The target was a CH-like domain-containing protein from Drosophila, possibly a single domain of it: MPKATKKTSLTSLEQYELNQWLQEHNINPTTIRRTFTDVMPLARLLSRYYPELIDVNYYPPRNSVQSKLANWKLFKERVLNKVGVRLTRDEMGRVARCVPGSVDLLLFSVMIARCQNANSD

The starting binder was this nanobody: QVQLVESGGGLVQPGGSLRLSCVASGFTSSLYFLNWFRQAPGKEREFVAGVLVYRGRTYYADSVKGRFTVSRDDAKNTVYLQMNSLKPEDTGVYYCKRVSVSTERSLWGQGTQVTVSS

The predicted pose of the binder on its target:
């Protein structure tokens, strides 16, 4: 069975759609790479839709990549897996290290999963 | 402005097949789902299958997996629902629905009747 090819960047259309979605949620697209290396901003965003799964106080901002990664692992287990967002170990690492494009790819996956969940019910 | 028109419904025997079409007019370049829902008499609309149009990723309700297939013809702005091995439980009005991913605003078609009866 062929493995899914890992996507490394968004197309222009995808980036435009993500930026629109972020603006709909009062998030400035130019700030996401630094702020979303921590879980808390995403947990706060998603808590609007999944309050039964998310206590944002479990995910305080951290100063080190290792501490950020611990939060991402917990958030994946408690939340992302249940709402249909796949986040691999390598992807978590890139987000925690603020690798260019990594947060954009994650948030795009969140946007798609949220829309799918809301409109498949 | 965007419009959705379903067609292809009809009366079919159990085990038979139908192919529904959903034609979108007022083409846009936005990222959207085009989903099929159905509604049996006295029941709420339920999700059947869908596709993320720009990317072609498809999604199915468990009750139709292996029997129904979504496909698309981008040149005609059309999404198809191929329904095989139809059962009486598949009877209902089938609607297509367009959902803009970034805003979650949606538009429904008017529906096409599918009746599976022996």
């Amino acid at each position: 069975m062929p493995k899914a090819t890992k996507k490394t960047s968004l197309t222009s259309l995808e980036q435009y759609e993500l930026n629109q979605w972020l603006q709909e949620h009062n998030i400035n697209p130019t700030t996401i790479r630094r702020t979303f290396t921590d879980v808390m901003p995403l947990a706060r965003l998603l808590s609007r839709y999944y309050p039964e799964l998310i206590d944002v106080n479990y995910y305080p901002p951290r100063n080190s990549v290792q501490s950020k990664l611990a939060n991402w692992k917990l958030f994946k287990e408690r939340v992302l897996n249940k709402v249909g967002v796949r986040l691999t170990r390598d992807e978590m690492g890139r987000v925690a290290r603020c690798v260019p494009g990594s947060v954009d790819l994650l948030l795009f996956s969140v946007m798609i999963a949220r829309c799918q969940n809301a409109n498949s019910d | 402005q965007v419009q959705l028109v379903e067609s292809g419904g009809g009366l079919v025997q159990p085990g038979g097949s139908l192919r529904l079409s959903c034609v979108a007019s007022g083409f846009t370049s936005s990222l959207y789902f085009l989903n099929w829902f159905r509604q049996a008499p006295g029941k709420e609309r339920e999700f059947v299958a869908g596709v993320l149009v720009y990317r072609g990723r498809t999604y199915y309700a468990d009750s139709v997996k292996g029997r129904f297939t979504v496909s698309r013809d981008d040149a005609k702005n059309t999404v198809y629902l191929q329904m095989n091995s139809l059962k009486p439980e598949d009877t209902g009005v089938y609607y297509c629905k367009r959902v803009s991913v970034s805003t979650e605003r949606s538009l429904w078609g008017q529906g096409t009747q599918v009746t599976v009866s022996s």

The site joined two helical stretches of the target, L13 to E24 and F108 to N119, with neighboring loop residues. It offered hydrophobic side chains such as L13, F108, M111 and I112, bordered by polar ones such as E14, E17, R114, Q116 and N119. The nanobody met it with all three CDRs and the framework residue F47. Numbering runs sequentially along each chain, with no antibody scheme.

The structures and every effect on binding you will hear about came from computation, not experiment. Each variant was built on the best design so far, the parent sequence, and compared with it.

We begin with Y59N, K97T and T103I. The binder's Y59, in CDR2, lay against target Q116. In CDR3, K97 hydrogen-bonded to target N119, and T103 grazed E24. This variant ranked far lower, and no reliable complex emerged. Shortening Y59 and K97 may have withdrawn support from that end of the site, but the three effects could not be separated.

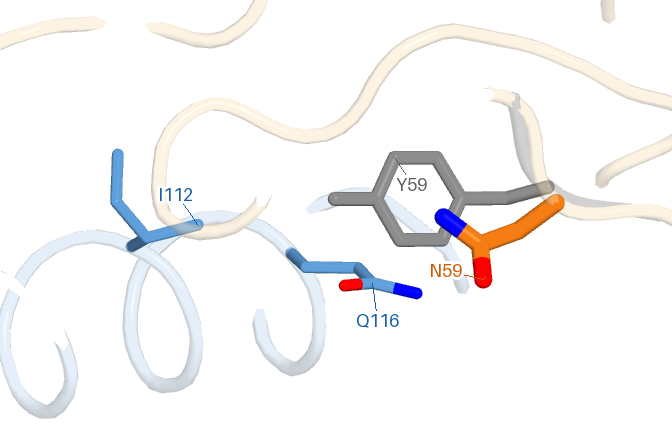
Y59N overlaid on the parent's pose near target I112 and Q116, with the old side chain gray, the new one orange and target residues blue. These views use one predicted model apiece and draw its polar contacts as dashes; some don't hold up in repeat predictions, and the text doesn't count them.

Next came S29F, at a CDR1 serine that only brushed target L13. Computed binding dropped sharply, and the nanobody could not be placed with confidence. So faint a contact does not explain that; perhaps the bulky ring disturbed the shape of the loop.

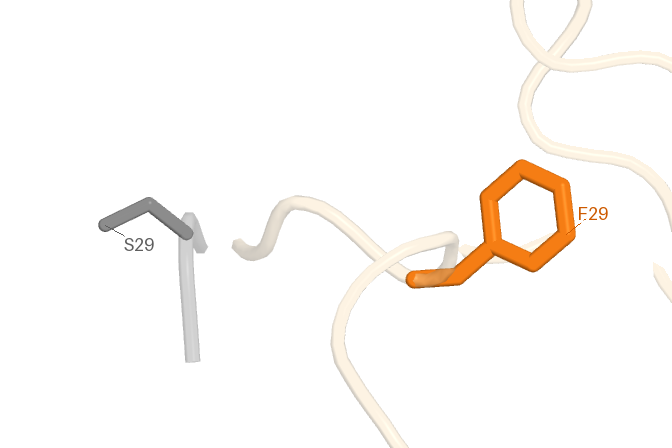
S29F overlaid on the parent's pose, with no target residue close enough to be drawn.

Another variant combined Y54T, V101I and S102D. In CDR2, Y54 rested on target L13 and E14. In CDR3, V101 sat against target M111, I112 and C115, while S102 hydrogen-bonded to E17 and also touched Q20 and W21. The combination ranked much worse and gave no dependable pose. An aspartate beside E17 would bring like charges together, though either of the other substitutions could have contributed.

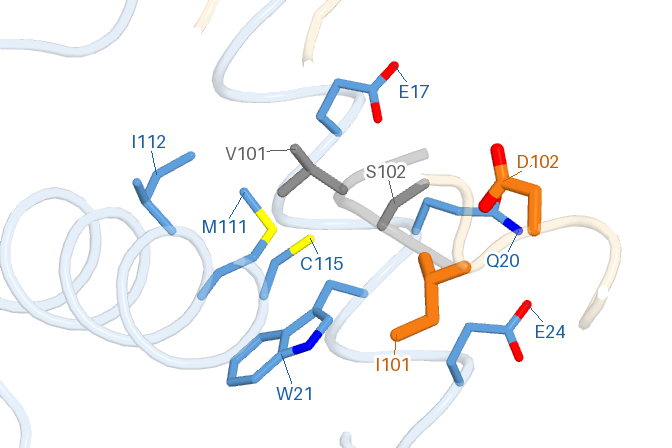
V101I and S102D overlaid on the parent's pose, among target residues including E17, W21, M111 and I112.

Then we had S29I, S30K and S102I. The two CDR1 serines lightly touched target L13 and E17, respectively, and S102 had its hydrogen bond to E17. Predicted affinity fell steeply, with the binding position left uncertain. Isoleucine has no hydroxyl to offer E17, which is one possible cause among three changes.

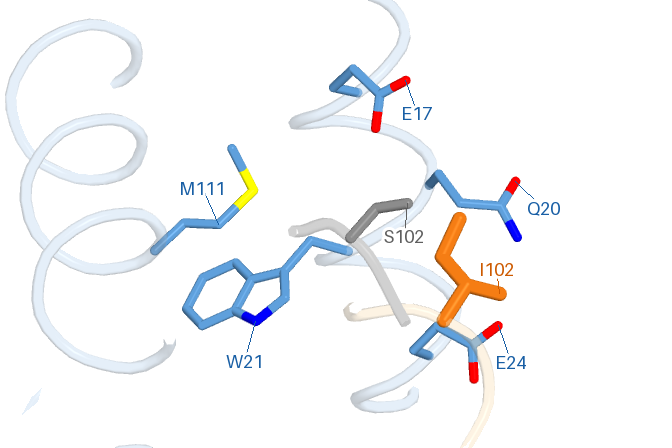
S102I overlaid on the parent's pose near target E17, Q20, W21, E24 and M111.

S30G removed the side chain of the CDR1 serine that skimmed target E17. This variant ranked higher. G30 made only light contact with target L13 and E17, but its neighbor L31 now packed against L13. Glycine allows backbone angles that other residues resist, so it may have let the loop settle closer to the hydrophobic surface. S30G was carried forward in the new parent sequence.

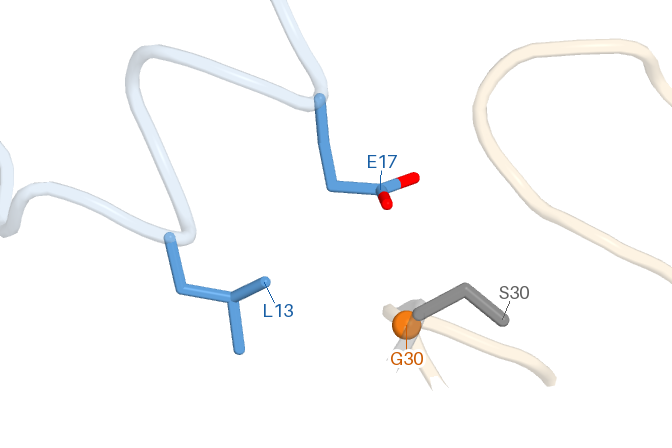
S30G beside target L13 and E17.

On that background came L52V, in CDR2, where the leucine lay against target I112. The modelled interaction became much weaker, and no trustworthy pose was found. Valine is also hydrophobic, but it is shorter and branches nearer the backbone, so it probably could not fill the same space.

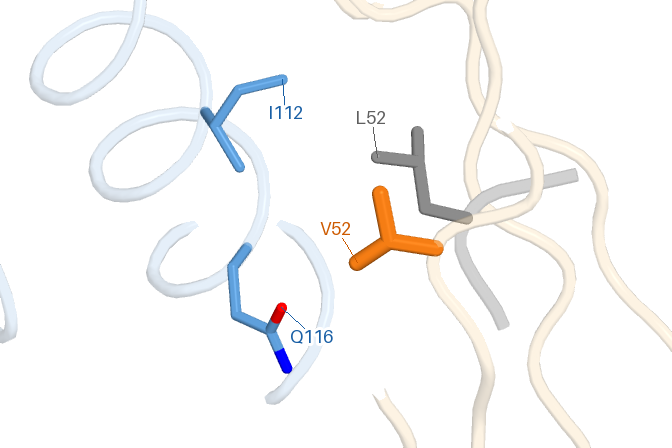
L52V near target I112 and Q116.

S102Y exchanged the CDR3 serine that hydrogen-bonded to target E17 and nestled by Q20 and W21. The result ranked far below the parent sequence, without a convincing complex. Tyrosine keeps a hydroxyl, but carries it at the end of a large ring, probably too far out to take over the serine's role.

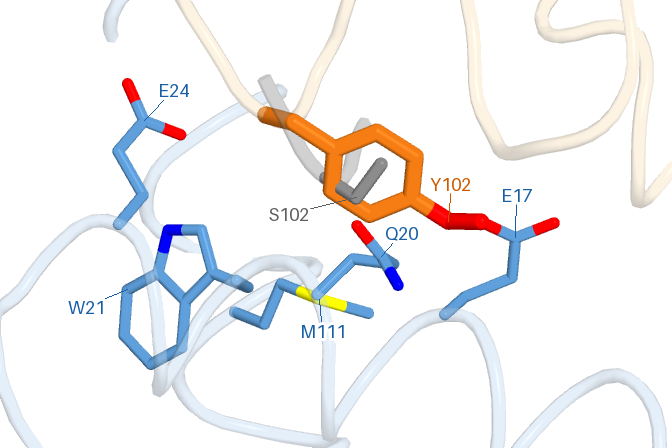
S102Y among target E17, Q20, W21, E24 and M111.

The next variant carried G30S, L31F and R55N. G30 brushed target L13 and E17, and L31 packed against both of those and F108. In CDR2, R55 formed a salt bridge with target E14 but also lay near the positively charged K7. Computed binding went down a long way.

The restored serine only grazed L13. F31 kept the leucine's partners and added E14, while N55 had no lasting contact. Elsewhere, the binder's N35 lost its hydrogen bond to the backbone of target N119, and Y54 came off L13. Undoing the helpful glycine probably cost something, and the larger ring may have shifted the binder.

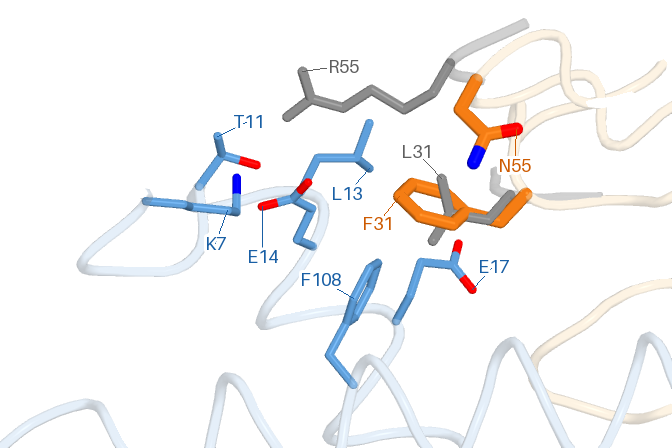
L31F and R55N with target K7, T11, L13, E14, E17 and F108.

Y59H, K97L and V101L were tried together. Y59 had leaned on target Q116, K97 had hydrogen-bonded to N119, and V101 had fitted against M111, I112 and C115. The variant ranked much lower and could not be positioned reliably. Leucine cannot supply lysine's hydrogen bond and may be too long at 101, but no single cause was isolated.

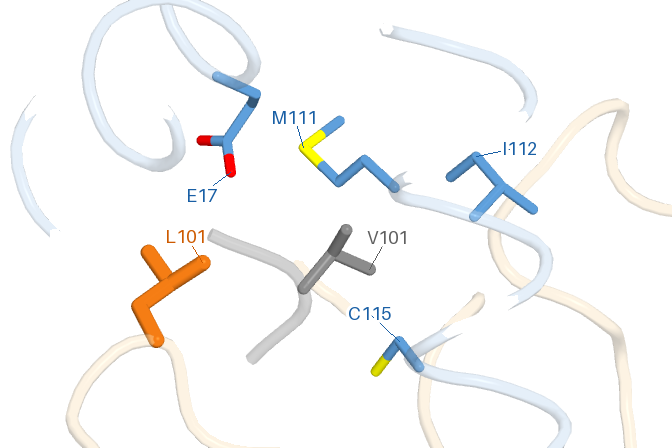
V101L overlaid on the parent's pose near target E17, M111, I112 and C115.

V99T swapped a methyl for a hydroxyl on a CDR3 valine that rested against target N119. Predicted affinity fell. T99 kept the packing and added a hydrogen bond to N119, but the binder's N35 lost its bond to that residue's backbone. The new hydrogen bond seems to have come at the expense of a more useful arrangement.

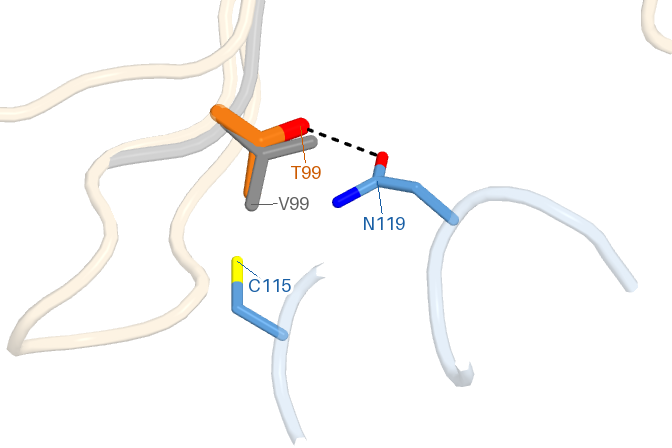
V99T beside target C115 and N119.

We turn to L31I, R55L and S100I. L31 lay on target L13, E17 and F108, R55 paired with E14 while sitting near K7, and S100, in CDR3, just reached C115. This time the modelled interaction got stronger.

I31 held the leucine's contacts and added E14. Neither L55 nor I100 touched the target consistently, and the binder's S102 drew away from target W21. A better fit at 31, or relief from repulsion by K7, may have outweighed the lost salt bridge. However, R55N had also removed that charge, in a variant that did poorly, so the credit remained shared. All three substitutions joined S30G in the parent sequence.

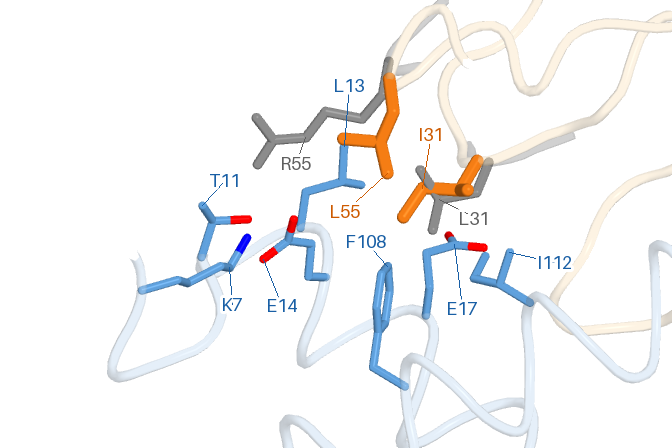
L31I and R55L with target residues including K7, L13, E14, E17 and F108.

V101N changed only the valine seated against target M111, I112 and C115. It ranked far worse, and no credible pose remained. A polar amide would suit that greasy patch poorly. The earlier variants with isoleucine or leucine here hinted that shape mattered too, although both carried other changes.

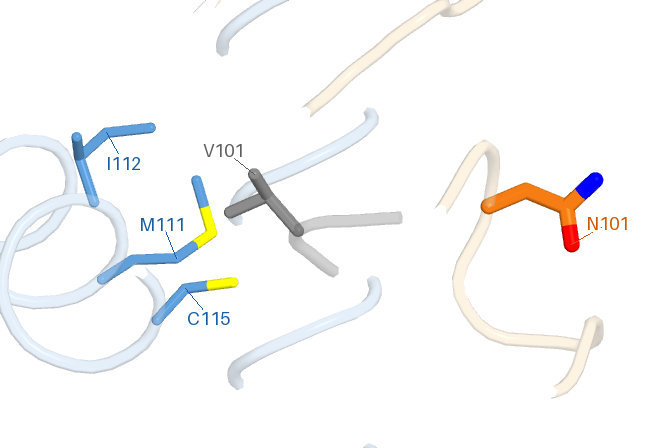
V101N overlaid on the parent's pose near target M111, I112 and C115.

Y54N, K97Y and S102L came as a set. In this parent sequence, Y54 packed against target L13 and E14 and also hydrogen-bonded to E14. K97 bonded to N119, and S102 to E17. Computed binding fell heavily, leaving the complex ill defined. Each substitution replaced a hydrogen-bonding side chain with one of quite different shape, so the damage may have been spread across the site.

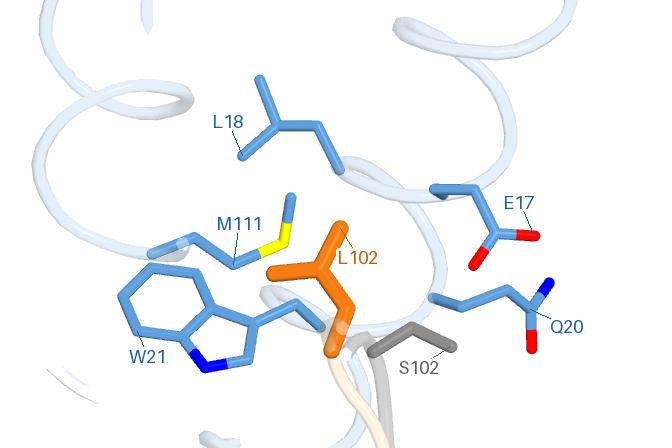
S102L overlaid on the parent's pose near target E17, L18, Q20, W21 and M111.

F33Y added a hydroxyl to the CDR1 ring that lay over target C115 and Q116. The variant ranked well below the parent sequence, by a large margin. Y33 kept both contacts and hydrogen-bonded to Q116, and the binder's S102 regained target W21. However, R57 in CDR2 lost its own hydrogen bond to Q116. The hydroxyl may have displaced the arginine, though that exchange hardly explains so large a drop.

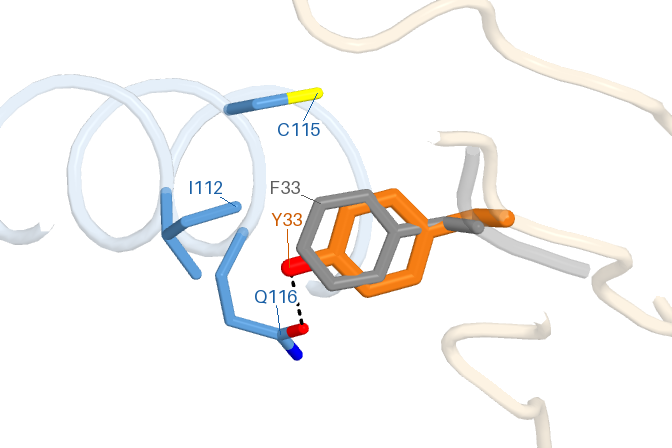
F33Y beside target I112, C115 and Q116.

F33W put a larger ring in place of the same phenylalanine on target C115 and Q116. Predicted affinity fell sharply. W33 kept Q116 but lost C115, and the hydrogen bonds from the binder's R57 to Q116 and K97 to N119 disappeared. N35 traded its bond to the N119 backbone for another to that residue, while CDR3 picked up contacts with target W21 and E24. Together, the two variants suggested there was little room for more than phenylalanine.

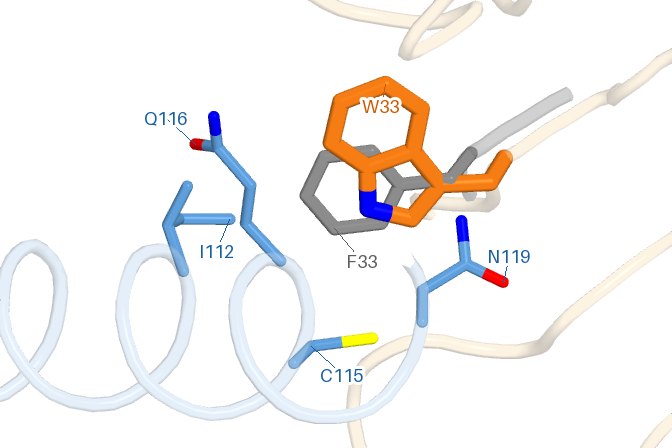
F33W among target I112, C115, Q116 and N119.

With S102G, the serine that touched and hydrogen-bonded to target E17 lost its side chain. The modelled interaction weakened greatly. G102 made backbone hydrogen bonds to E17 and to the backbone of W21, and the backbone of the binder's I31 also bonded to E17. Across the site, though, R57 lost its bond to target Q116 and Y59 left S120. The binder may have tipped toward one helix, which would make serine useful as a spacer as well as a hydrogen-bond donor.

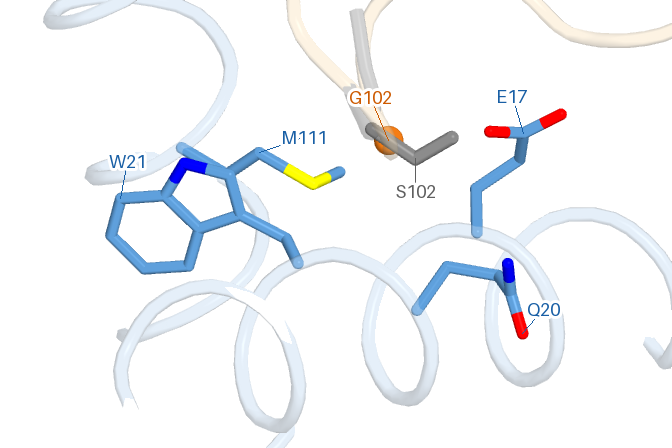
S102G near target E17, Q20, W21 and M111.

Y54G, V101G and S102T altered the tyrosine on target L13 and E14, the valine on M111, I112 and C115, and the serine bonded to E17. This variant ranked far lower, with no settled pose. The glycines stripped away much packing surface, so we could not tell whether threonine alone would have been tolerated at 102.

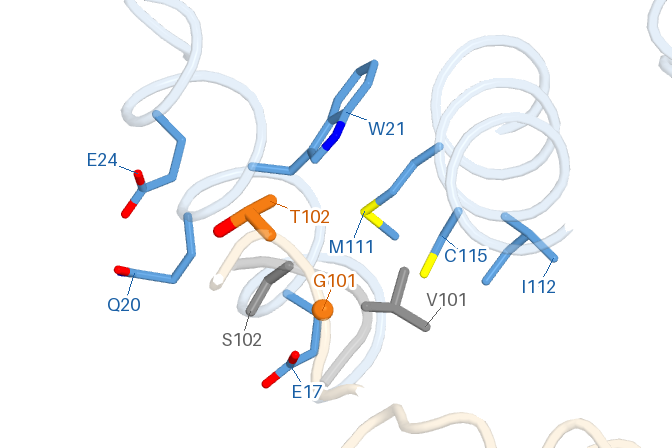
S102T and V101G overlaid on the parent's pose, among target residues including E17, W21, M111 and I112.

Now consider Y54V, R57G and K97T. These residues hydrogen-bonded to target E14, Q116 and N119, respectively, and Y54 also packed against L13 and E14. Computed binding went down. V54 kept only L13, and neither G57 nor T97 held a steady contact. The binder's N35 lost its bond to the N119 backbone, and Y59 left S120.

Meanwhile, the binder's F37 reached target N119, and L55 reached E14 and F108. That packing may have partly offset the missing hydrogen bonds. Since a pose survived, neither Y54 nor K97 appeared indispensable for placing the nanobody.

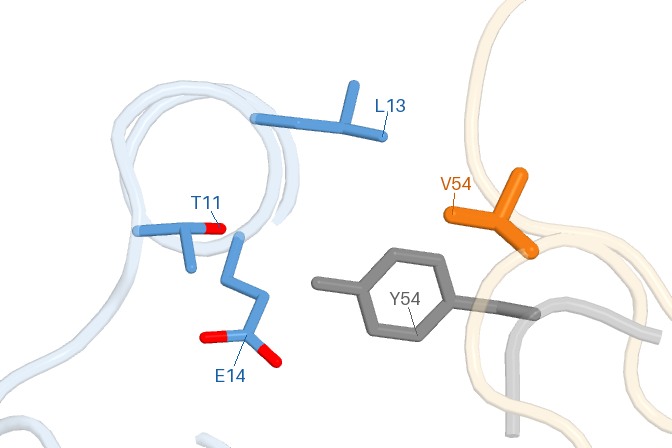
Y54V near target T11, L13 and E14.

The best design overall carried S30G, L31I, R55L and S100I. It ranked far higher than the starting nanobody, and its interface was predicted with confidence. Here is its sequence: QVQLVESGGGLVQPGGSLRLSCVASGFTSGIYFLNWFRQAPGKEREFVAGVLVYLGRTYYADSVKGRFTVSRDDAKNTVYLQMNSLKPEDTGVYYCKRVIVSTERSLWGQGTQVTVSS

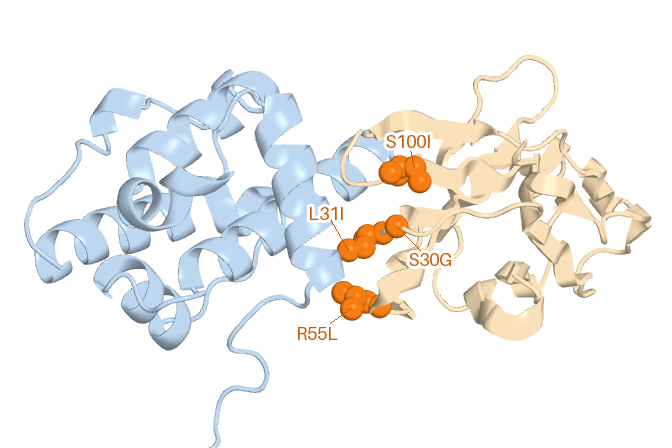
The whole final complex, with the target pale blue, the binder pale orange and the side chains that differ from the start as orange spheres.

So what did this target want from a binder? The predictions favored closely fitted hydrophobic side chains at the center: valine at 101 against target M111, I112 and C115, leucine at 52 against I112, and phenylalanine at 33 over C115 and Q116. They also favored valine at 99 beside N119 and a small serine at 102 bonded to E17.

Around that center, the preferred design kept hydrogen bonds from the binder's Y54 to target E14, from R57 to Q116, and from N35 and K97 to N119, with F47 and Y59 against S120. The evidence for these was less direct, since none was changed alone. Near target L13 and F108, the predictions favored glycine at 30 and, as a group, isoleucine at 31, leucine at 55 and isoleucine at 100. The salt bridge to E14 proved dispensable in that setting, while the one from E104 to target R114 remained untested.

The changes to avoid, by these predictions, were bulk at 29, 33 or 102, glycine at 102, a shorter side chain at 52, and polarity at 99 or 101. An added hydrogen bond was no guarantee of higher predicted affinity, because at 33, 99 and 102 it came with the loss of one the binder already had.